# Substitutions in a minibinder against a barstar domain protein

The target is a barstar (barnase inhibitor) domain-containing protein from Streptomycetaceae.

Target sequence: MTSPVDLPELPELPDGGLPGLFEGTVPPGVYRCDSVGPDVLMQADAANWTGAVIDLSDVTDKAEFMNRCATGLELPGWFGHNWDALADSLTDLSWWGETDGYLLMTAGWPGFEQADPKAAATAVNVFTAAVGYWAVRDAPLSVLLG

Starting minibinder: MAELFKKMTDEELEVLFEIFHDMHATAEAIIQYYEERGDKSRAAEKIKHELRKLQRALLMDMFAIKRELRRRRQARQ

Backbone model:
């Protein structure tokens, strides 16, 4: 497992990029996006996408990050609270209902990234792997870090 | 909250969704009032911080409601 000290900056999702994700003209990926709100939810729902929000506000370490993932993803009560368990959970989203795509969003990512850059880098790797898992299936996953 | 939503009717969930949406909008209006003033007082910063926290919780619940309604719709097909 590689944990590069200096990960490349994640791409920004431009203001017009969200419809592109739903239409398939913007590739599935892990993007920085500082807008998370009801408009995103309404657009996703209209596009037959389903999603979830992970609230990372005031999160400062891996343990808190895992708790917030469990809440935001509605993970079963026996989620293992480790990176492998999170990775496994992100490959099984079908219990959210049949959909044309999955949209995972965070709120408070910059604060978490600043507080625990190593955990944030690992989280990006886990999310990136999950995006890759779904990219070869009929329902893509995109992750918006904001 | 997701377990609670599973116990509610479709109509109850639709009403709750609109209530949460309105609460989110109200919180946004108050936040923007303080943003436009440039108010850096302790009270203004605390109000904005707590309302942003409320907004995140509301959005999570709104998504959870949509997931539950989608699951029910697809189970009926």
């Amino acid at each position: 497992m590689t944990s590069p000290v200096d990960l490349p900056e994640l791409p920004e999702l431009p203001d017009g990029g969200l419809p592109g994700l739903f239409e398939g003209t913007v590739p599935p990926g892990v993007y920085r996006c500082d807008s998370v709100g009801p408009d995103v939810l309404m657009q996703a729902d209209a596009a037959n996408w389903t999603g979830a929000v992970i609230d990372l506000s005031d999160v400062t370490d891996k343990a808190e990050f895992m708790n917030r993932c469990a809440t935001g993803l509605e993970l079963p009560g026996w989620f293992g609270h480790n990176w492998d368990a999170l990775a496994d959970s992100l490959t099984d989203l079908s219990w959210w209902g049949e959909t044309d795509g999955y949209l995972l969003m965070t709120a408070g990512w910059p604060g978490f990234e600043q507080a625990d850059p190593k955990a944030a880098a690992t989280a990006v790797n886990v999310f990136t792997a999950a995006v890759g898992y779904w990219a070869v299936r009929d329902a893509p996953l995109s992750v918006l870090l904001g | 909250m997701a377990e609670l939503f599973k116990k509610m009717t479709d109509e109850e969930l639709e009403v709750l969704f609109e209530i949460f949406h309105d609460m989110h909008a109200t919180a946004e209006a108050i936040i923007q009032y303080y943003e436009e003033r440039g108010d850096k007082s302790r009270a203004a910063e605390k109000i904005k911080h707590e309302l942003r926290k409320l907004q995140r919780a509301l959005l999570m619940d709104m998504f959870a409601i949509k997931r539950e309604l989608r699951r029910r719709r697809q189970a009926r097909q």

All structures and outcomes here are computed predictions, untested by experiment.

## Variant 1

Changing binder Leu59 to Thr and Phe63 to Ile, both in helix 3, scored far below the starting parent. Leu59 had rested against target Val36, Gly37, Pro38, Leu41 and Val53, and Phe63 against target Leu41, Gly51, Val53 and Met105. The variant could not be placed reliably on the target. Two β-branched residues may suit this helix and its nonpolar partners poorly, but their effects cannot be separated.

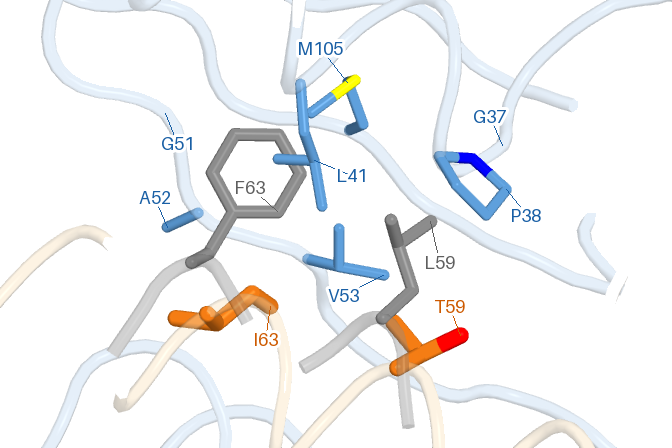
Binder Leu59 to Thr and Phe63 to Ile (old side chains gray, new orange), near target Pro38, Leu41, Val53 and Met105 (blue). The close-ups each come from a single predicted structure, whose polar contacts are dashed; the discussion ignores those that don't recur across predictions.

## Variant 2

Phe17 to Asp, in binder helix 2, was predicted to weaken binding. The ring had covered target Leu41 and Met42, whereas Asp only grazed Leu41. Binder Leu59 also lost contact with target Leu41 and Val53. A short, charged side chain is probably a poor cover for this hydrophobic patch.

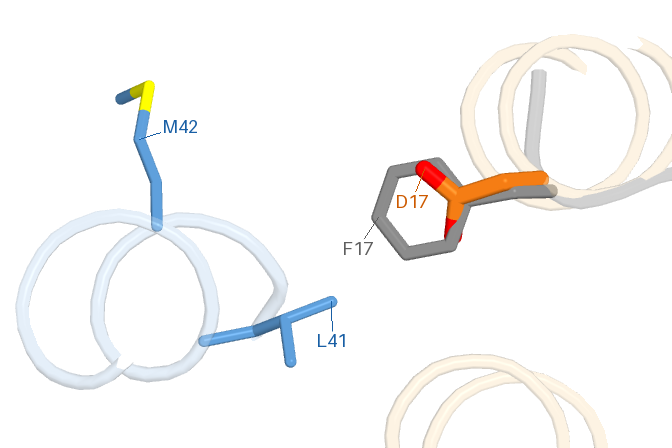
Binder Phe17 to Asp, beside target Leu41 and Met42.

## Variant 3

With Phe63 to Leu and Gln74 to Arg, the binder ranked worse than the parent. Leu63 gained target Ala52 but no longer reached Met105. Arg74 exchanged a hydrogen bond to the backbone of target Glu98 for a salt bridge with its side chain, and lost target Gly97. Either substitution could have been responsible.

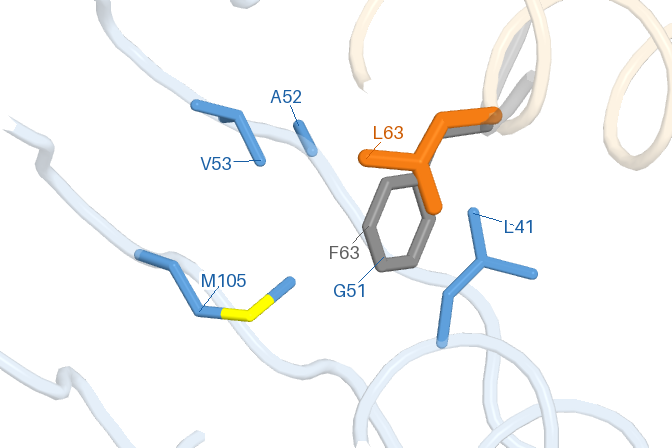
Binder Phe63 to Leu, with target Leu41, Ala52, Val53 and Met105.

## Variant 4

Binder Met60 to Leu together with Arg67 to Asn was predicted to be very harmful. Leu60 kept target Val53 but lost Thr71. Asn67 preserved the hydrogen bond to the backbone of target Gly51, but gave up arginine's salt bridge with target Glu74 and its packing against Trp96. The lost reach and charge are a plausible cause, although Leu60 may have contributed.

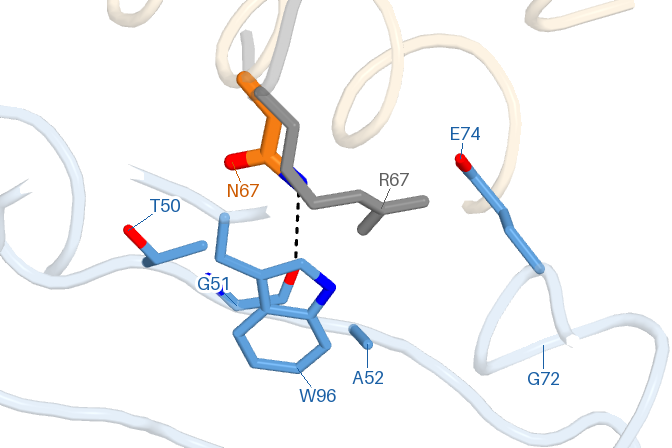
Binder Arg67 to Asn, near target Gly51, Glu74 and Trp96.

## Variant 5

Arg56 to Thr, in binder helix 3, scored above the parent and was carried forward. Thr still lay against target Asp55 and Ala107, without arginine's salt bridge to Asp55 or hydrogen bond to Ser57. Meanwhile, target Asp58 gained a hydrogen bond from binder His49 and a salt bridge from binder Lys53. The smaller residue may have let the helix settle against this target loop.

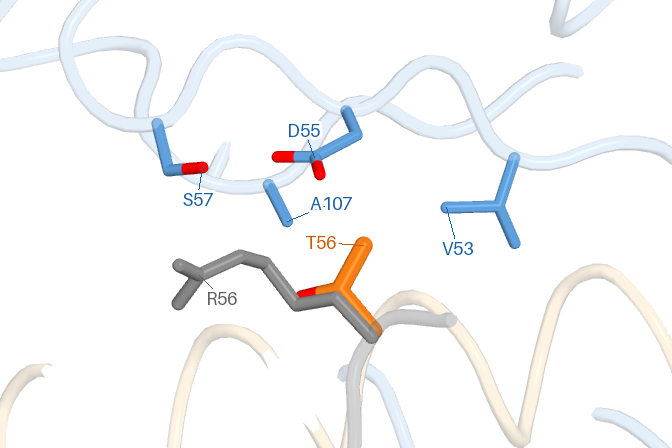
Binder Arg56 to Thr, with target Asp55, Ser57 and Ala107.

## Variant 6

Substituting binder His24 to Asp and His49 to Arg left the ranking about the same, and the parent was kept. Asp24 touched target Pro38 as histidine had. Arg49 lost the hydrogen bond to target Asp58 and found no lasting partner, suggesting that this bond was dispensable.

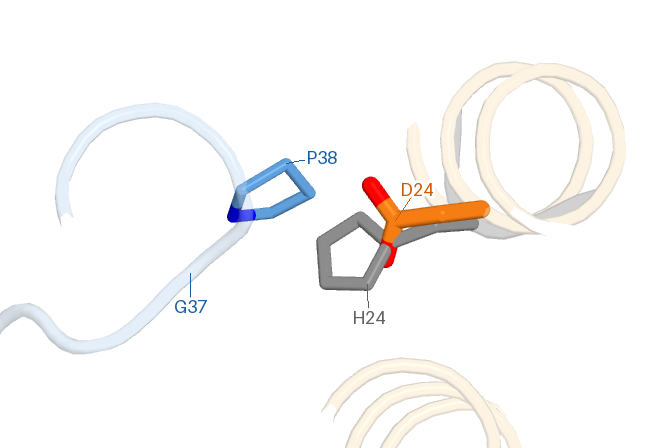
Binder His24 to Asp, beside target Gly37 and Pro38.

## Variant 7

The binder carrying Met60 to Leu and Phe63 to Trp ranked worse. Trp63 retained the phenylalanine's partners and added target Ala44 and Thr50, while Leu60 only brushed target Val53, where methionine had packed. The bulky indole may have held the helix away, or leucine may have fitted poorly. Extra contacts at one position did not ensure a better interface.

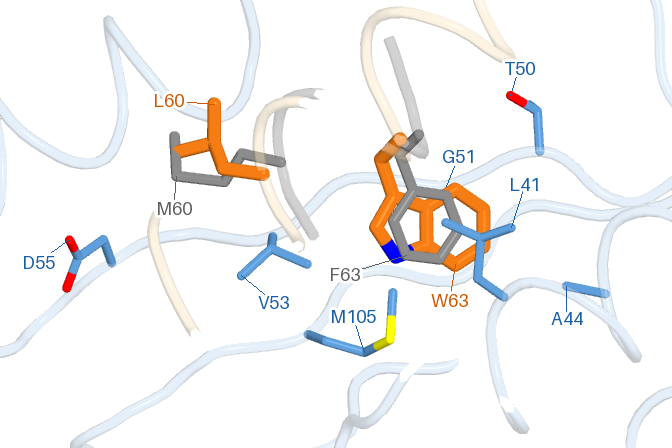
Binder Phe63 to Trp and Met60 to Leu, near target Leu41, Ala44, Thr50 and Val53.

## Variant 8

Binder Arg70 to Lys was predicted to be harmless, but was not adopted. Arginine had formed a salt bridge with target Asp45 and hydrogen bonds to Asn48 and the Trp49 backbone. Lysine bonded to target Asn48 and Thr50, and binder Arg67 gained contact with that same threonine. The losses and gains apparently balanced.

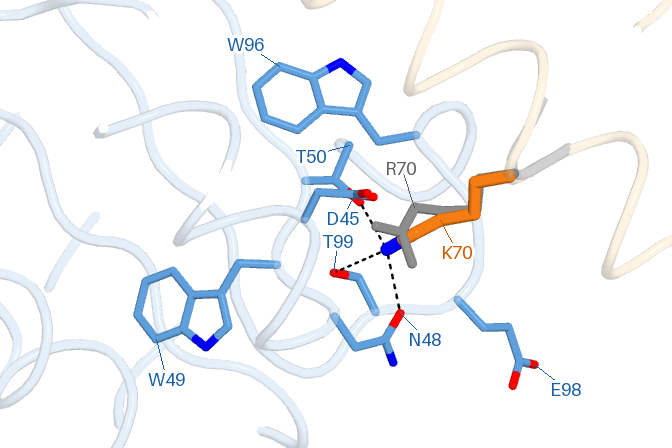
Binder Arg70 to Lys, with target Asp45, Asn48, Trp49 and Thr50.

## Variant 9

Binder Thr56 to Ala plus Phe63 to Ala was predicted to strengthen binding, and this variant became the parent. Ala56 kept only target Asp55. Ala63 retained target Leu41 and Val53, trading Gly51 and Met105 for Ala52. Elsewhere, binder Lys53 and Met60 gained packing against target Asp58 and Thr71, respectively, though binder Phe17 and Lys66 lost target Leu41. Small, helix-favoring side chains may have seated helix 3 better, but neither alanine was tested alone.

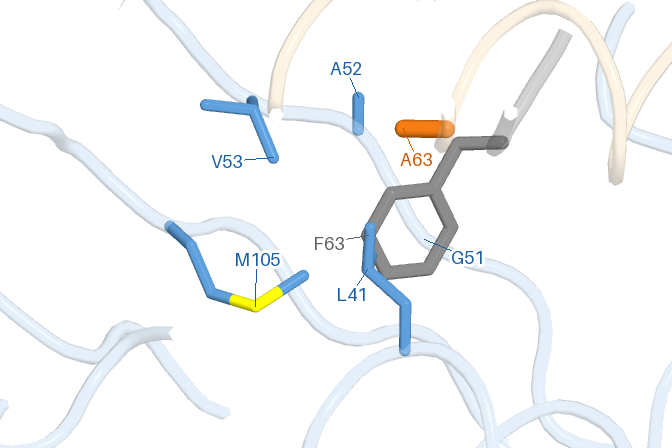
Binder Phe63 to Ala, near target Leu41, Ala52, Val53 and Met105.

## Variant 10

Arg70 to Gln and Gln74 to His, near the binder's C-terminus, scored level with the parent and were set aside. Gln70 lost target Asp45 and Asn48 but still hydrogen-bonded to Thr50 and the Trp49 backbone. His74 maintained the bond to the backbone of target Glu98. These target loops seem to accept several kinds of hydrogen-bonding partner.

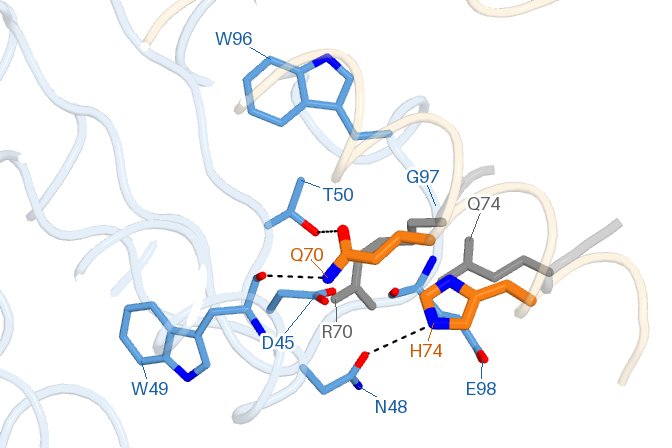
Binder Arg70 to Gln and Gln74 to His, with target Asp45, Trp49, Thr50 and Glu98.

## Variant 11

Changing binder Ala63 to Thr and Arg67 to Met scored below the parent. Thr63 lost target Val53. Met67 still leaned on target Trp96, but could not reproduce the salt bridge to Glu74 or the hydrogen bonds to the Gly51 and Gly72 backbones. As in variant 4, arginine's charged tip appeared valuable, though a second substitution again clouded the inference.

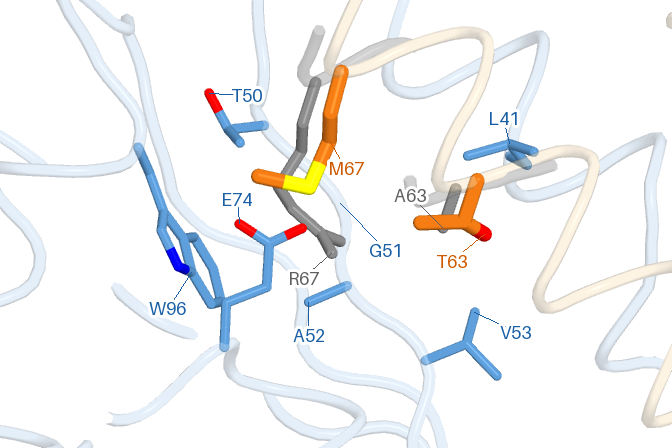
Binder Arg67 to Met and Ala63 to Thr, near target Gly51, Val53, Glu74 and Trp96.

## Variant 12

Binder Met60 to Ala with Lys66 to Arg was predicted to be neutral, so the parent stayed. Ala60 held on to target Val53 while losing Thr71 and Gly72, and Arg66 preserved the salt bridge to target Asp45. Methionine's length seemed unnecessary, and either basic residue could pair with the aspartate.

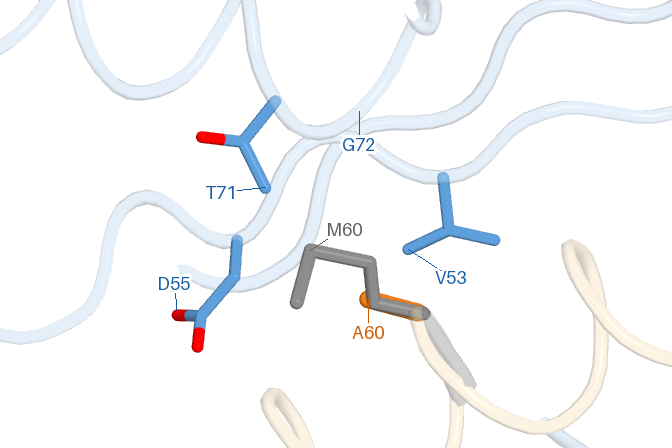
Binder Met60 to Ala, with target Val53, Thr71 and Gly72.

## Variant 13

Binder His21 to Lys and Arg73 to Asn ranked alongside the parent and were not retained. Lys21 took over histidine's contact with target Pro38, presumably through its aliphatic stem. Asn73 lost the salt bridge to target Asp45, perhaps at little cost because binder Lys66 and Arg70 also paired with that residue.

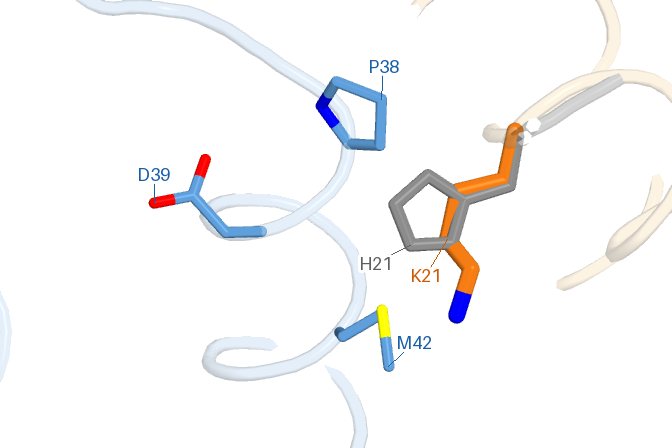
Binder His21 to Lys, beside target Pro38, Asp39 and Met42.

## Variant 14

On its own, binder Lys53 to Tyr was predicted to be harmful. Tyrosine stayed against target Ser57 but lost both the packing and the salt bridge with Asp58. Farther along helix 3, binder Arg67 lost its hydrogen bond to the target Gly72 backbone. A neutral ring probably cannot replace a flexible positive charge beside the acidic Asp58 loop.

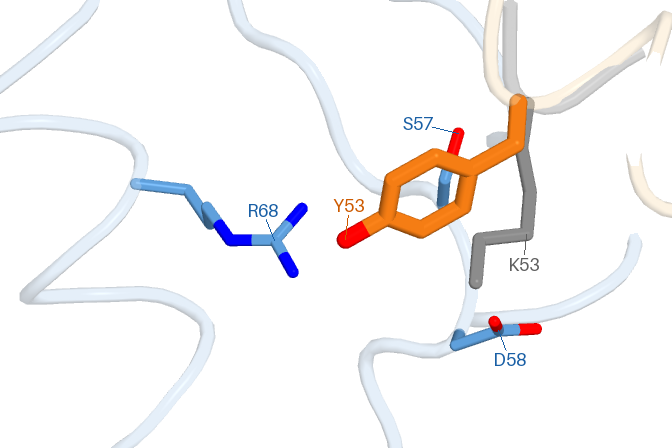
Binder Lys53 to Tyr, near target Ser57, Asp58 and Arg68.

## Variant 15

Combining binder Phe17 to His with Met60 to Ala made little difference to the ranking, and the parent remained. Ala60 again kept only target Val53, and His17 had no consistent partner. In this parent Phe17 touched only target Met42, so there may have been less to lose than in variant 2. Histidine also avoids aspartate's negative charge.

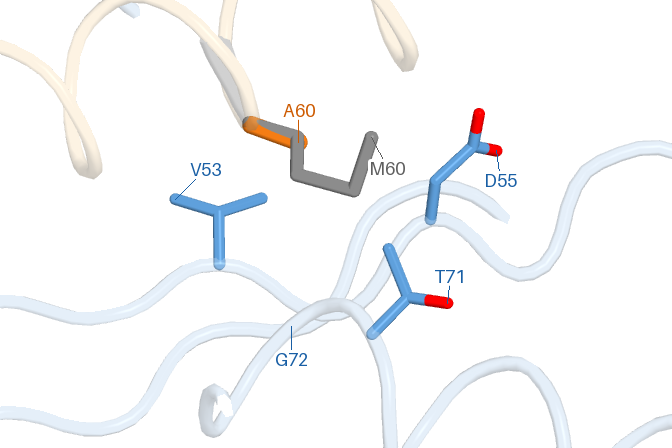
Binder Met60 to Ala, beside target Val53, Asp55, Thr71 and Gly72.

## Variant 16

Binder Met60 to Val and Arg70 to Lys together ranked better than the parent, and both were kept. Val60 sat against target Val53 and Asp55, leaving Thr71 and Gly72. Lys70 gave up target Asp45, Trp49 and Thr50, but hydrogen-bonded to both the side chain and backbone of Asn48 and touched Thr99. Lys70 had been neutral in variant 8, which hints at a role for the compact valine, but the parent was different then.

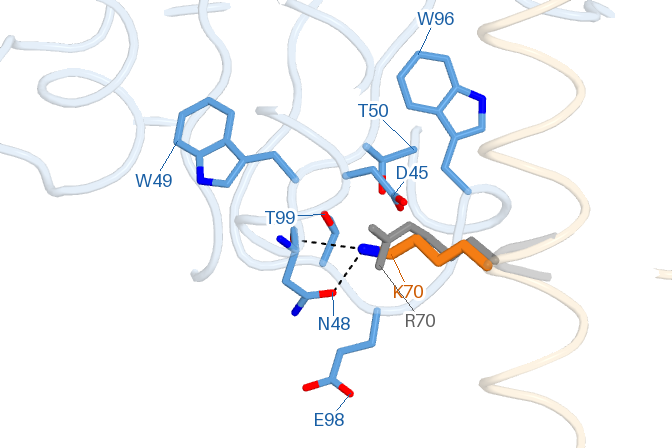
Binder Arg70 to Lys, near target Asp45, Asn48 and Thr99.

## The best design

Variant 16 was the best overall, ranking far above the start with a confidently predicted interface. Its net substitutions were Arg56 to Ala, Met60 to Val, Phe63 to Ala and Arg70 to Lys.

Final sequence: MAELFKKMTDEELEVLFEIFHDMHATAEAIIQYYEERGDKSRAAEKIKHELRKLQAALLVDMAAIKRELKRRRQARQ

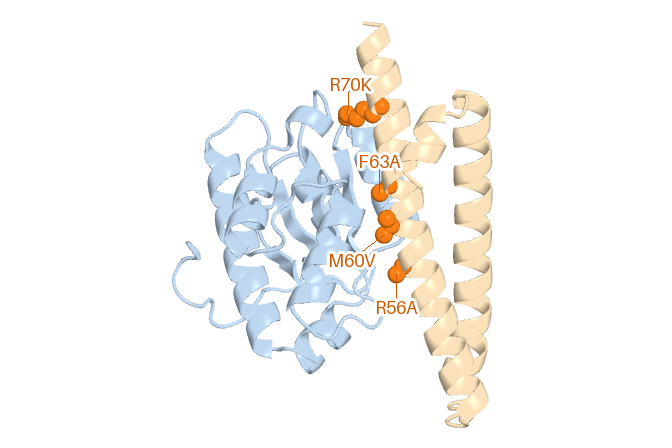
The final complex, with the target pale blue, the binder pale orange and side chains that differ from the start as orange spheres.

## What this target wants from a binder

The predictions favor a compact, nonpolar face on binder helix 3, with Ala56, Val60 and Ala63 against target Leu41 and the strand carrying Ala52, Val53 and Asp55. Beside them, binder Leu59 covers target Val36 to Pro38. Much of this evidence came from paired substitutions, so it supports the combination more firmly than any one residue.

Around that face, the predictions favor long, basic side chains: binder Lys53 for target Asp58, binder Arg67 for target Glu74 and nearby backbone groups, and Lys or Arg at binder position 66 for target Asp45. Binder positions 21, 24, 49, 70 and 73 tolerated other polar residues, and position 74 accepted His.

The clearest things to avoid in the binder are Asp17 and Tyr53, each predicted to be harmful alone. Every pair that replaced Leu59 or Arg67, put Leu at 60, or put Ile, Leu, Trp or Thr at 63 also ranked worse.